Biochemist: The target is odorant-binding protein 43 from Bradysia: MKHCLVVLCWIAAVLADEWTVKHSSDLKLARSKCATTLNVPDDAFSNYQQRIFSDSDPLAKAYIGCVFKELGVFGDNGFYVDRVVSQFVTEPADAARLEKCSEKIDTDTSDDIWAFRAFRCFTKVNEPEFYMQLDMTD

The starting nanobody, numbered sequentially along the chain, is: EVQLVESGGGLVQPGGSLRLSCVGSGRTSSITGTGWYRQAPGQEPEFLARIYSNGLIVYADSVKGRFTISRDLAKSTVYLQMDYLKPEDTAVYYCNAYIRGTTRAAWGQGTQVTVSS

Predicted structure:
């Protein structure tokens, strides 16, 4: 019984998907990993770190898609909408907007295009609070 | 897996009230949020309200003050109380649930609400 429970806890933890809200260190690692994986040139990466993205730049879209995947909010079939809300909500009124932003629309012809359009929608008023909240007091 | 069944729809006069139920079965402990949508013929589906497992409640502006979402965890049921109904509220009402670790929500089959004199 105890040995089966220990094994089941291990399997359950793996299968239960222990995603948690991400912080500054998670974002820093995700950005660095994605810049490496996509061979982002230094000047483009400097722009991306300053939140400068061109709507016509497919590398910016791939970068944002990669970052969302590394943070665990975007997967193979779109957003984990519950995670998007948990990660980015700052007040209850934002949740409905975040859910709407996450929905696939006809112009989302690829995951990168979808992720980037959603990113712009999430930051319509301002950038996702993810970048700024990670220095907040406990 | 999770299955959802809506009930409580029907014909009601303008100004009336209805209470919809969304009953979950299967692995309901995996649900992270249950919400309500409606779709009128020829229209895009419209988000109405959601209650998340952590207790956060969200309403669309169009129904805030008239609709109330609530839940009974023991019955795995989420309710939508709809008051002061208008003909414009006529639609098929669906519930859906976000499932932990998936990007695809579970959907019910819908219940018709008709507001007409």
């Amino acid at each position: 019984m105890k040995h089966c429970l220990v094994v089941l806890c291990w399997i359950a933890a793996v299968l239960a998907d222990e995603w948690t809200v991400k912080h500054s260190s998670d974002l820093k690692l995700a950005r660095s990993k994605c810049a490496t994986t996509l061979n982002v040139p230094d000047d483009a990466f400097s722009n991306y770190q300053q939140r400068i993205f061109s709507d016509s730049d497919p590398l910016a879209k791939a970068y944002i898609g990669c970052v969302f995947k590394e943070l665990g909010v975007f997967g193979d079939n779109g957003f984990y909408v519950d995670r998007v809300v948990s990660q980015f909500v700052t007040e209850p009124a934002d949740a409905a907007r975040l859910e709407k932003c996450s929905e696939k629309i006809d112009t989302d012809t690829s995951d990168d295009i979808w992720a980037f359009r959603a990113f712009r929608c999430f930051t319509k008023v301002n950038e996702p609070e993810f970048y700024m909240q990670l220095d907040m007091t406990d | 897996e999770v299955q959802l069944v809506e009930s409580g729809g029907g014909l009601v006069q303008p100004g009336g009230s209805l209470r919809l139920s969304c009953v979950g079965s299967g692995r309901t402990s995996s649900i992270t949020g249950t919400g309500w949508y409606r779709q009128a013929p020829g229209q895009e589906p419209e988000f109405l309200a959601r209650i998340y497992s952590n207790g956060l409640i969200v309403y669309a502006d169009s129904v805030k003050g008239r609709f109330t979402i609530s839940r009974d965890l023991a019955k795995s049921t989420v309710y939508l109380q709809m008051d002061y109904l208008k003909p414009e509220d006529t639609a098929v009402y669906y519930c859906n649930a976000y499932i932990r670790g998936t990007t695809r929500a579970a959907w019910g089959q819908g219940t018709q609400v008709t507001v007409s004199s």

Structural biologist: All structures and binding outcomes here are predictions, with no measurements behind them.

Biochemist: Binder Y98, in CDR3, packs against target V81, D82 and E99 and hydrogen-bonds to E99. Is Y98V a tighter or a looser binder?

Structural biologist: Much looser, the prediction says, with no reliable binding pose. Valine probably lacks the reach to replace either the ring or its hydroxyl.

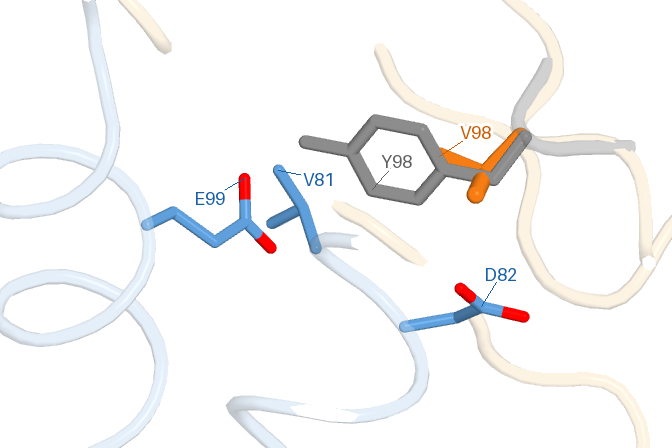
Y98V overlaid on the earlier pose near V81, D82 and E99, with the old side chain gray, the new one orange and target residues blue. In every panel, a dashed line is a polar contact in that particular model; the discussion ignores those that don't recur across predictions.

Biochemist: What happens if we keep a ring there, with Y98H?

Structural biologist: Predicted binding gets far weaker, and the pose is again uncertain. Histidine can hydrogen-bond, but it is shorter and may not reach target E99.

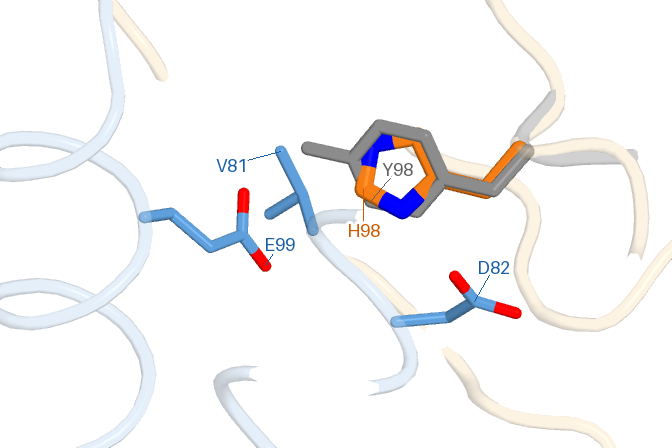
Y98H overlaid on the earlier pose near target V81, D82 and E99.

Biochemist: Binder V58, in CDR2, rests on target A95 and A96, while R100 in CDR3 has no steady partner. What does V58Y+R100Y do?

Structural biologist: Binding probably deteriorates sharply; no convincing complex forms. Tyrosine could be too bulky against those helical alanines, though either change might be responsible.

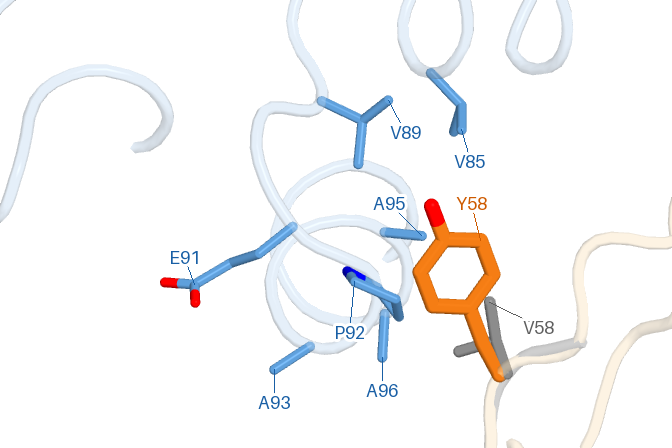
V58Y overlaid on the earlier pose near target P92, A95 and A96.

Biochemist: Binder Y52, in CDR2, packs against target V85 and hydrogen-bonds to E99. Would Y52R+V58Y improve our hit?

Structural biologist: No, it's a large predicted setback, without a dependable pose. Arginine might pair with a glutamate, but it gives up the aromatic ring, and V58Y confounds the comparison.

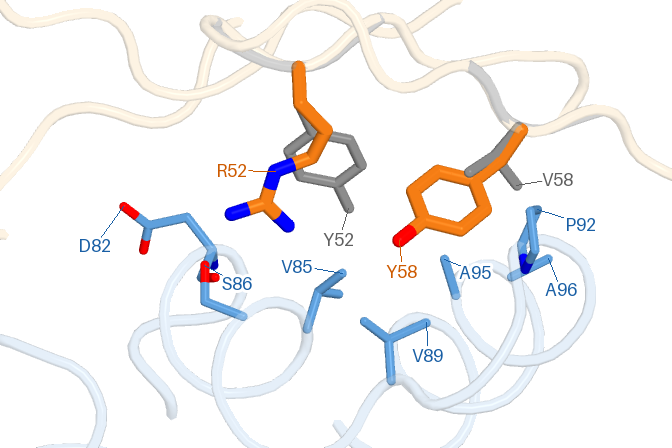
Y52R+V58Y overlaid on the earlier pose near target V85, A95 and A96.

Biochemist: Binder I57 only grazes target P92, and T102 only grazes target Y80. Is I57V+T102S bad news?

Structural biologist: No, good news: predicted binding rises, and this becomes the incumbent. Each side chain loses one carbon and keeps its glancing contact, so the contacts don't explain the gain.

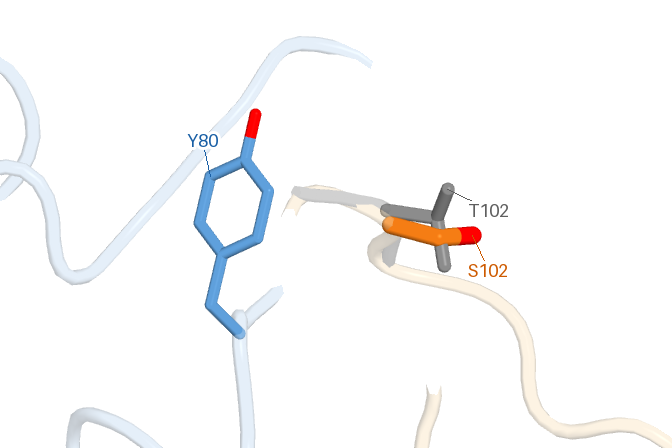
T102S beside target Y80.

Biochemist: Binder Y52 and Y98 both hydrogen-bond to target E99. Does Y52F+Y98H hurt?

Structural biologist: Yes, it hurts modelled binding badly, leaving no trustworthy pose. Both hydroxyls are gone, but Y98H was already damaging alone, so this says little about Y52F.

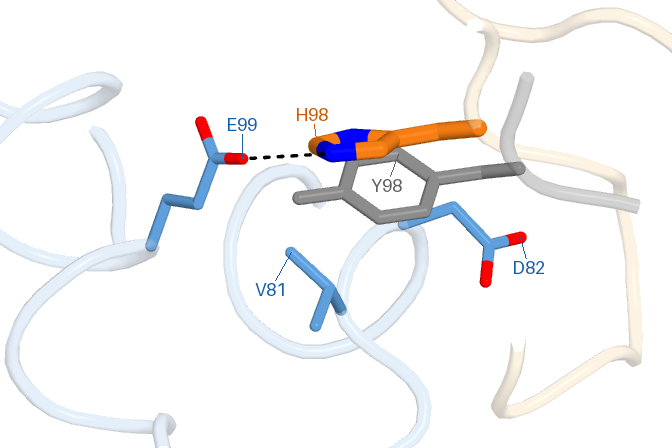
Y98H near target V81, D82 and E99.

Biochemist: Binder G101 lightly brushes target Y80 and R83, and Y98 lies on V81, D82 and E99. Is Y98K+G101W tighter or looser than the incumbent?

Structural biologist: Far looser in the prediction, with no settled pose. Lysine's charge would seem to suit those acids, but it cannot pack like a ring, and tryptophan may crowd the loop.

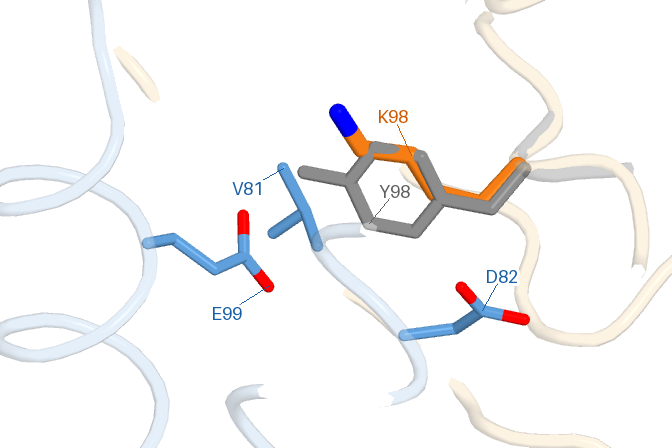
Y98K overlaid on the earlier pose near target V81, D82 and E99.

Biochemist: What about Y52R+V58I, replacing the binder's contacts with target V85 and E99, and with A95 and A96?

Structural biologist: Computed binding gets much weaker, and the placement is unreliable. Both variants carrying Y52R fare poorly, which casts suspicion on it, but both also enlarge residue 58.

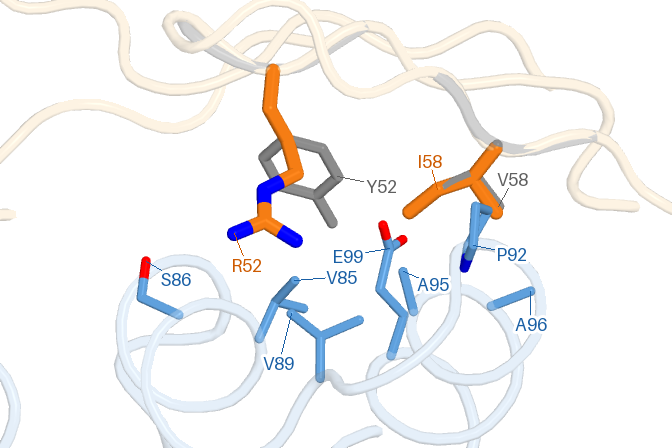
Y52R+V58I overlaid on the earlier pose near target V85, A95, A96 and E99.

Biochemist: Binder L56, in CDR2, packs against target P92. What happens with L56I?

Structural biologist: Predicted binding deteriorates, though less drastically. Isoleucine loses P92 and just skims target V89. The two side chains are equally large and greasy, so the position of the branch probably matters.

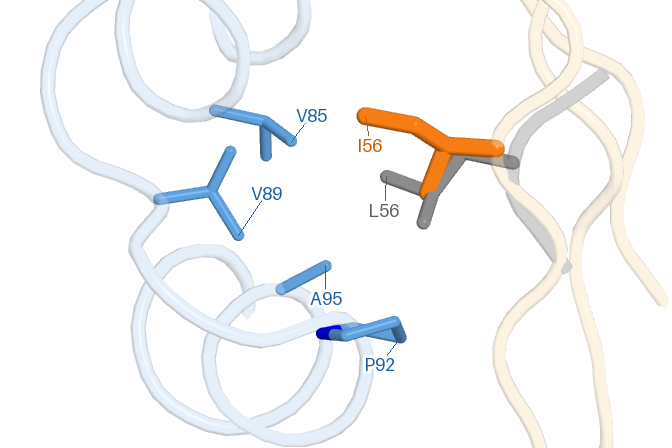
L56I near target V89 and P92.

Biochemist: Binder T32, in CDR1, packs against target D82 and hydrogen-bonds to it. Would T32A be an improvement?

Structural biologist: No, a major predicted setback, with no credible pose. Alanine has no hydroxyl to offer the carboxylate and less surface for packing, which plausibly removes an anchor.

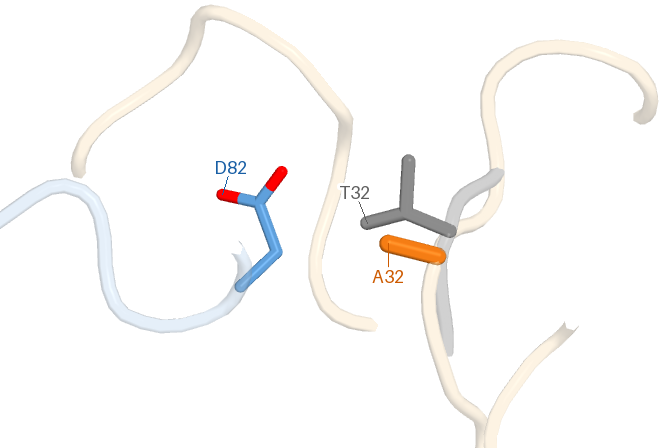
T32A beside target D82.

Biochemist: Binder V57 hardly meets target P92. Is V57A bad news?

Structural biologist: Yes, modelled binding suffers greatly and the pose becomes doubtful. So faint a contact can't explain that; perhaps valine supports the shape of CDR2.

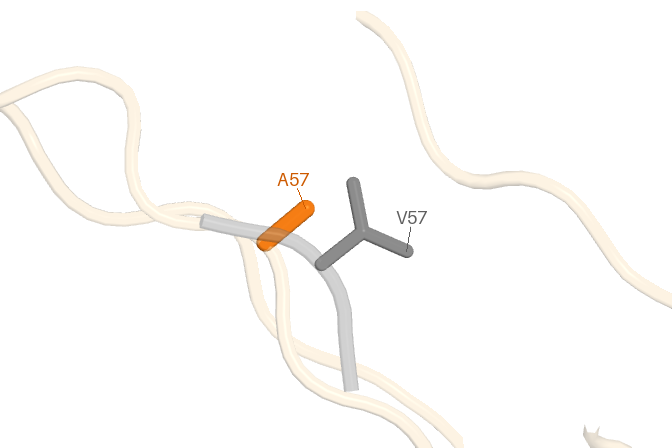
V57A, with no target residue close enough to draw.

Biochemist: Binder T32 holds target D82, and S102 brushes target Y80. Does T32S+S102T hurt?

Structural biologist: Yes, severely in the prediction, and no clear pose emerges. Serine keeps the hydroxyl, so threonine's methyl may matter too, but undoing T102S could also contribute.

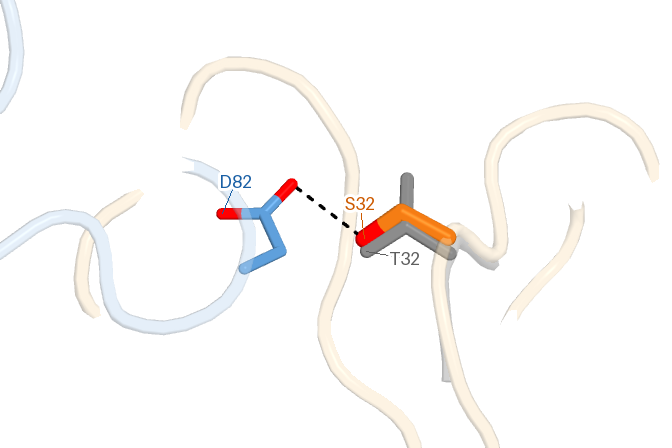
T32S beside target D82.

Biochemist: Binder V57 sits at the fringe of target P92, and G101 at the fringe of Y80 and R83. Is V57W+G101R tighter or looser?

Structural biologist: It's predicted to be much looser, with no firm placement. Both changes add considerable bulk, and arginine might repel target R83; their effects can't be separated.

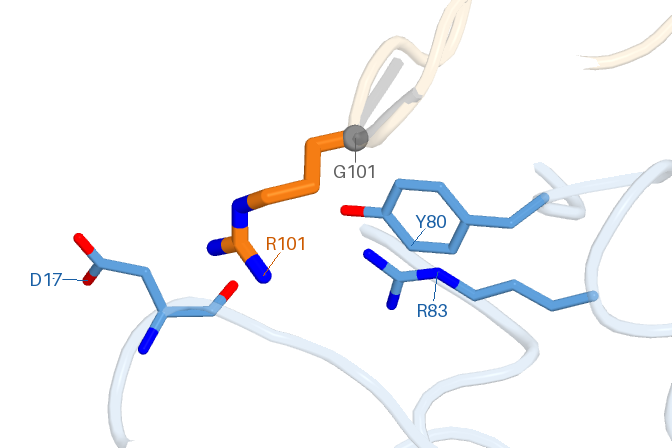
G101R overlaid on the earlier pose near target D17, Y80 and R83.

Biochemist: In CDR2, binder S53 has no lasting target contact, and V58 lies on target A95 and A96. What if we go with S53G+V58P?

Structural biologist: Predicted binding improves, giving a new incumbent. Proline keeps both alanine contacts, G53 still has no steady partner, and binder L56 now packs against target V89 too. Glycine frees the backbone while proline restricts it, so together they may reseat the loop.

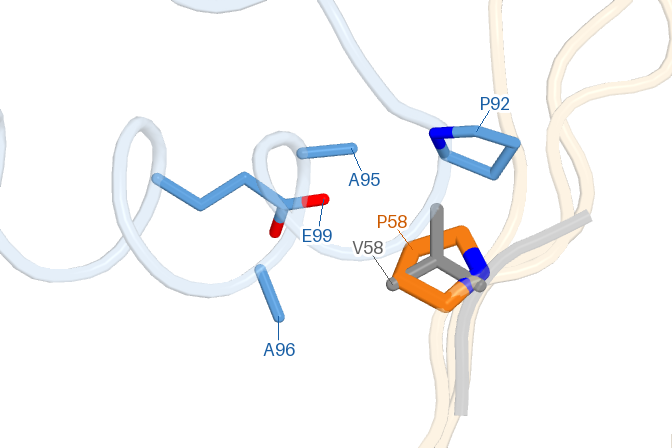
V58P near target P92, A95, A96 and E99.

Biochemist: Binder T103, in CDR3, lies along the target loop of N77, G78, F79 and Y80. What does T103N do?

Structural biologist: Binding probably improves, and the change is carried forward. Asparagine gives up target F79, keeps the other three and adds a hydrogen bond to the G78 backbone. Its amide seems well suited to a loop with accessible main chain.

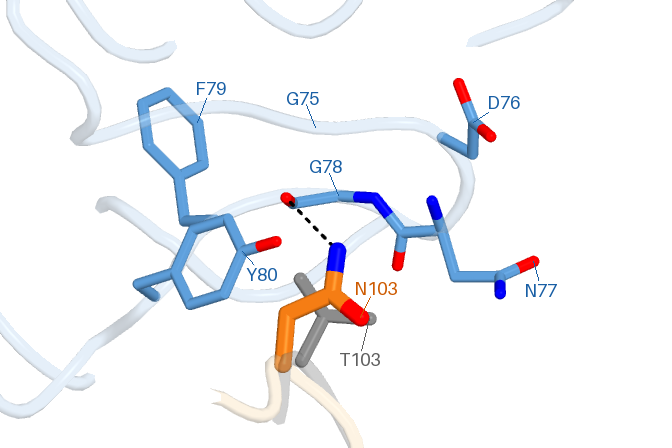
T103N beside target N77, G78, F79 and Y80.

Biochemist: Would Y98F+G101T improve on that? Binder Y98 still has its packing and its bond to target E99, and G101 skims target Y80 and R83.

Structural biologist: No, it's a large computed setback. Phenylalanine keeps all the packing but loses the E99 hydrogen bond. T101 grazes only Y80, and binder R100 gains a backbone hydrogen bond with target R83. The missing hydroxyl is a likely culprit, consistent with the other changes at 98, though G101T may share the blame.

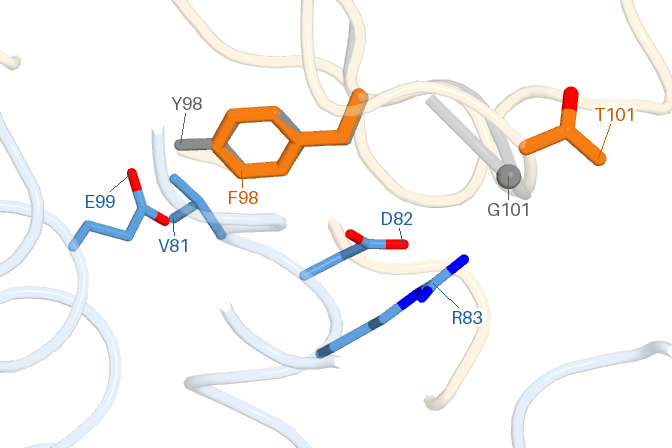
Y98F+G101T near target V81, D82, R83 and E99.

Biochemist: Binder P58 covers target A95 and A96, and N103 bonds to target G78. Is reverting both, P58V+N103T, bad news?

Structural biologist: Yes, predicted binding suffers heavily. Valine now packs only against A95, while threonine regains F79 but loses the backbone bond. That fits the earlier gain from asparagine, and suggests S53G isn't enough by itself.

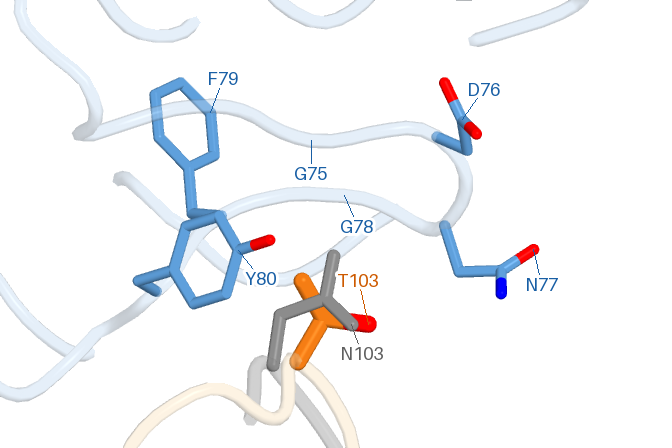
N103T beside target N77, G78, F79 and Y80.

Biochemist: Does N103W hurt, replacing the amide that nestles against target N77, G78 and Y80?

Structural biologist: Yes, modelled binding falls steeply, with no dependable pose. Tryptophan is probably too large to lie against this loop and bond as asparagine does.

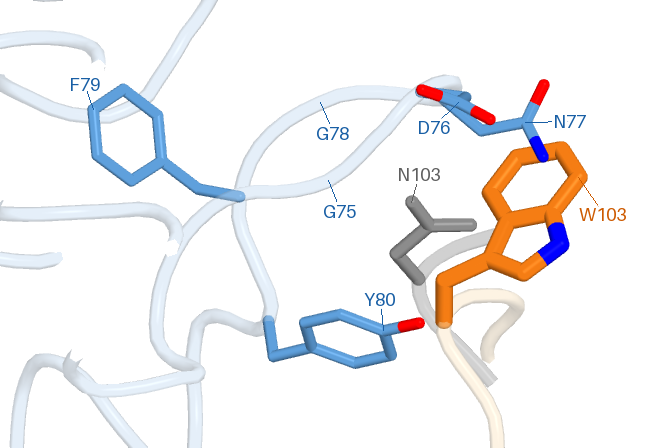
N103W beside target N77, G78, F79 and Y80.

Biochemist: Which design comes out best overall?

Structural biologist: The one carrying S53G+I57V+V58P+T102S+T103N, predicted to bind far better than the start, with a confidently modelled interface: EVQLVESGGGLVQPGGSLRLSCVGSGRTSSITGTGWYRQAPGQEPEFLARIYGNGLVPYADSVKGRFTISRDLAKSTVYLQMDYLKPEDTAVYYCNAYIRGSNRAAWGQGTQVTVSS

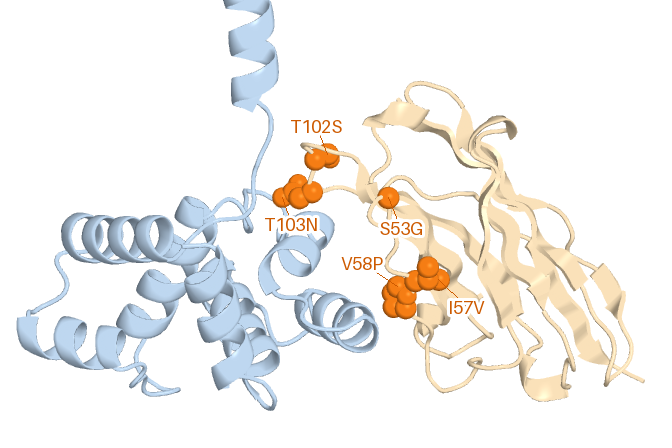
The final complex, with the target pale blue, the binder pale orange and the changed side chains as orange spheres.

Biochemist: So what does this target want from a binder?

Structural biologist: The predictions favor precise polar partners for its two acids. Target D82 takes a hydrogen bond from binder T32. Target E99 takes a salt bridge from binder R50 and hydrogen bonds from Y52 and Y98, whose rings also cover target V85 and V81, respectively.

Beside these, they favor well-fitted nonpolar side chains: binder L56 on target V89 and P92, P58 on A95 and A96, and framework F47 on A96. The target loop prefers a small amide, binder N103, bonding to the G78 backbone, while binder R104 hydrogen-bonds to target N77. Binder F47, R50 and R104 are never varied, so their importance is inferred from contacts alone.

The predictions argue against replacing binder Y98 or T32, changing the branching at 56, trimming 57 to alanine or putting tryptophan at 103. Replacing Y52 and enlarging 58 or 101 also look unfavorable, although those changes appear only in combinations.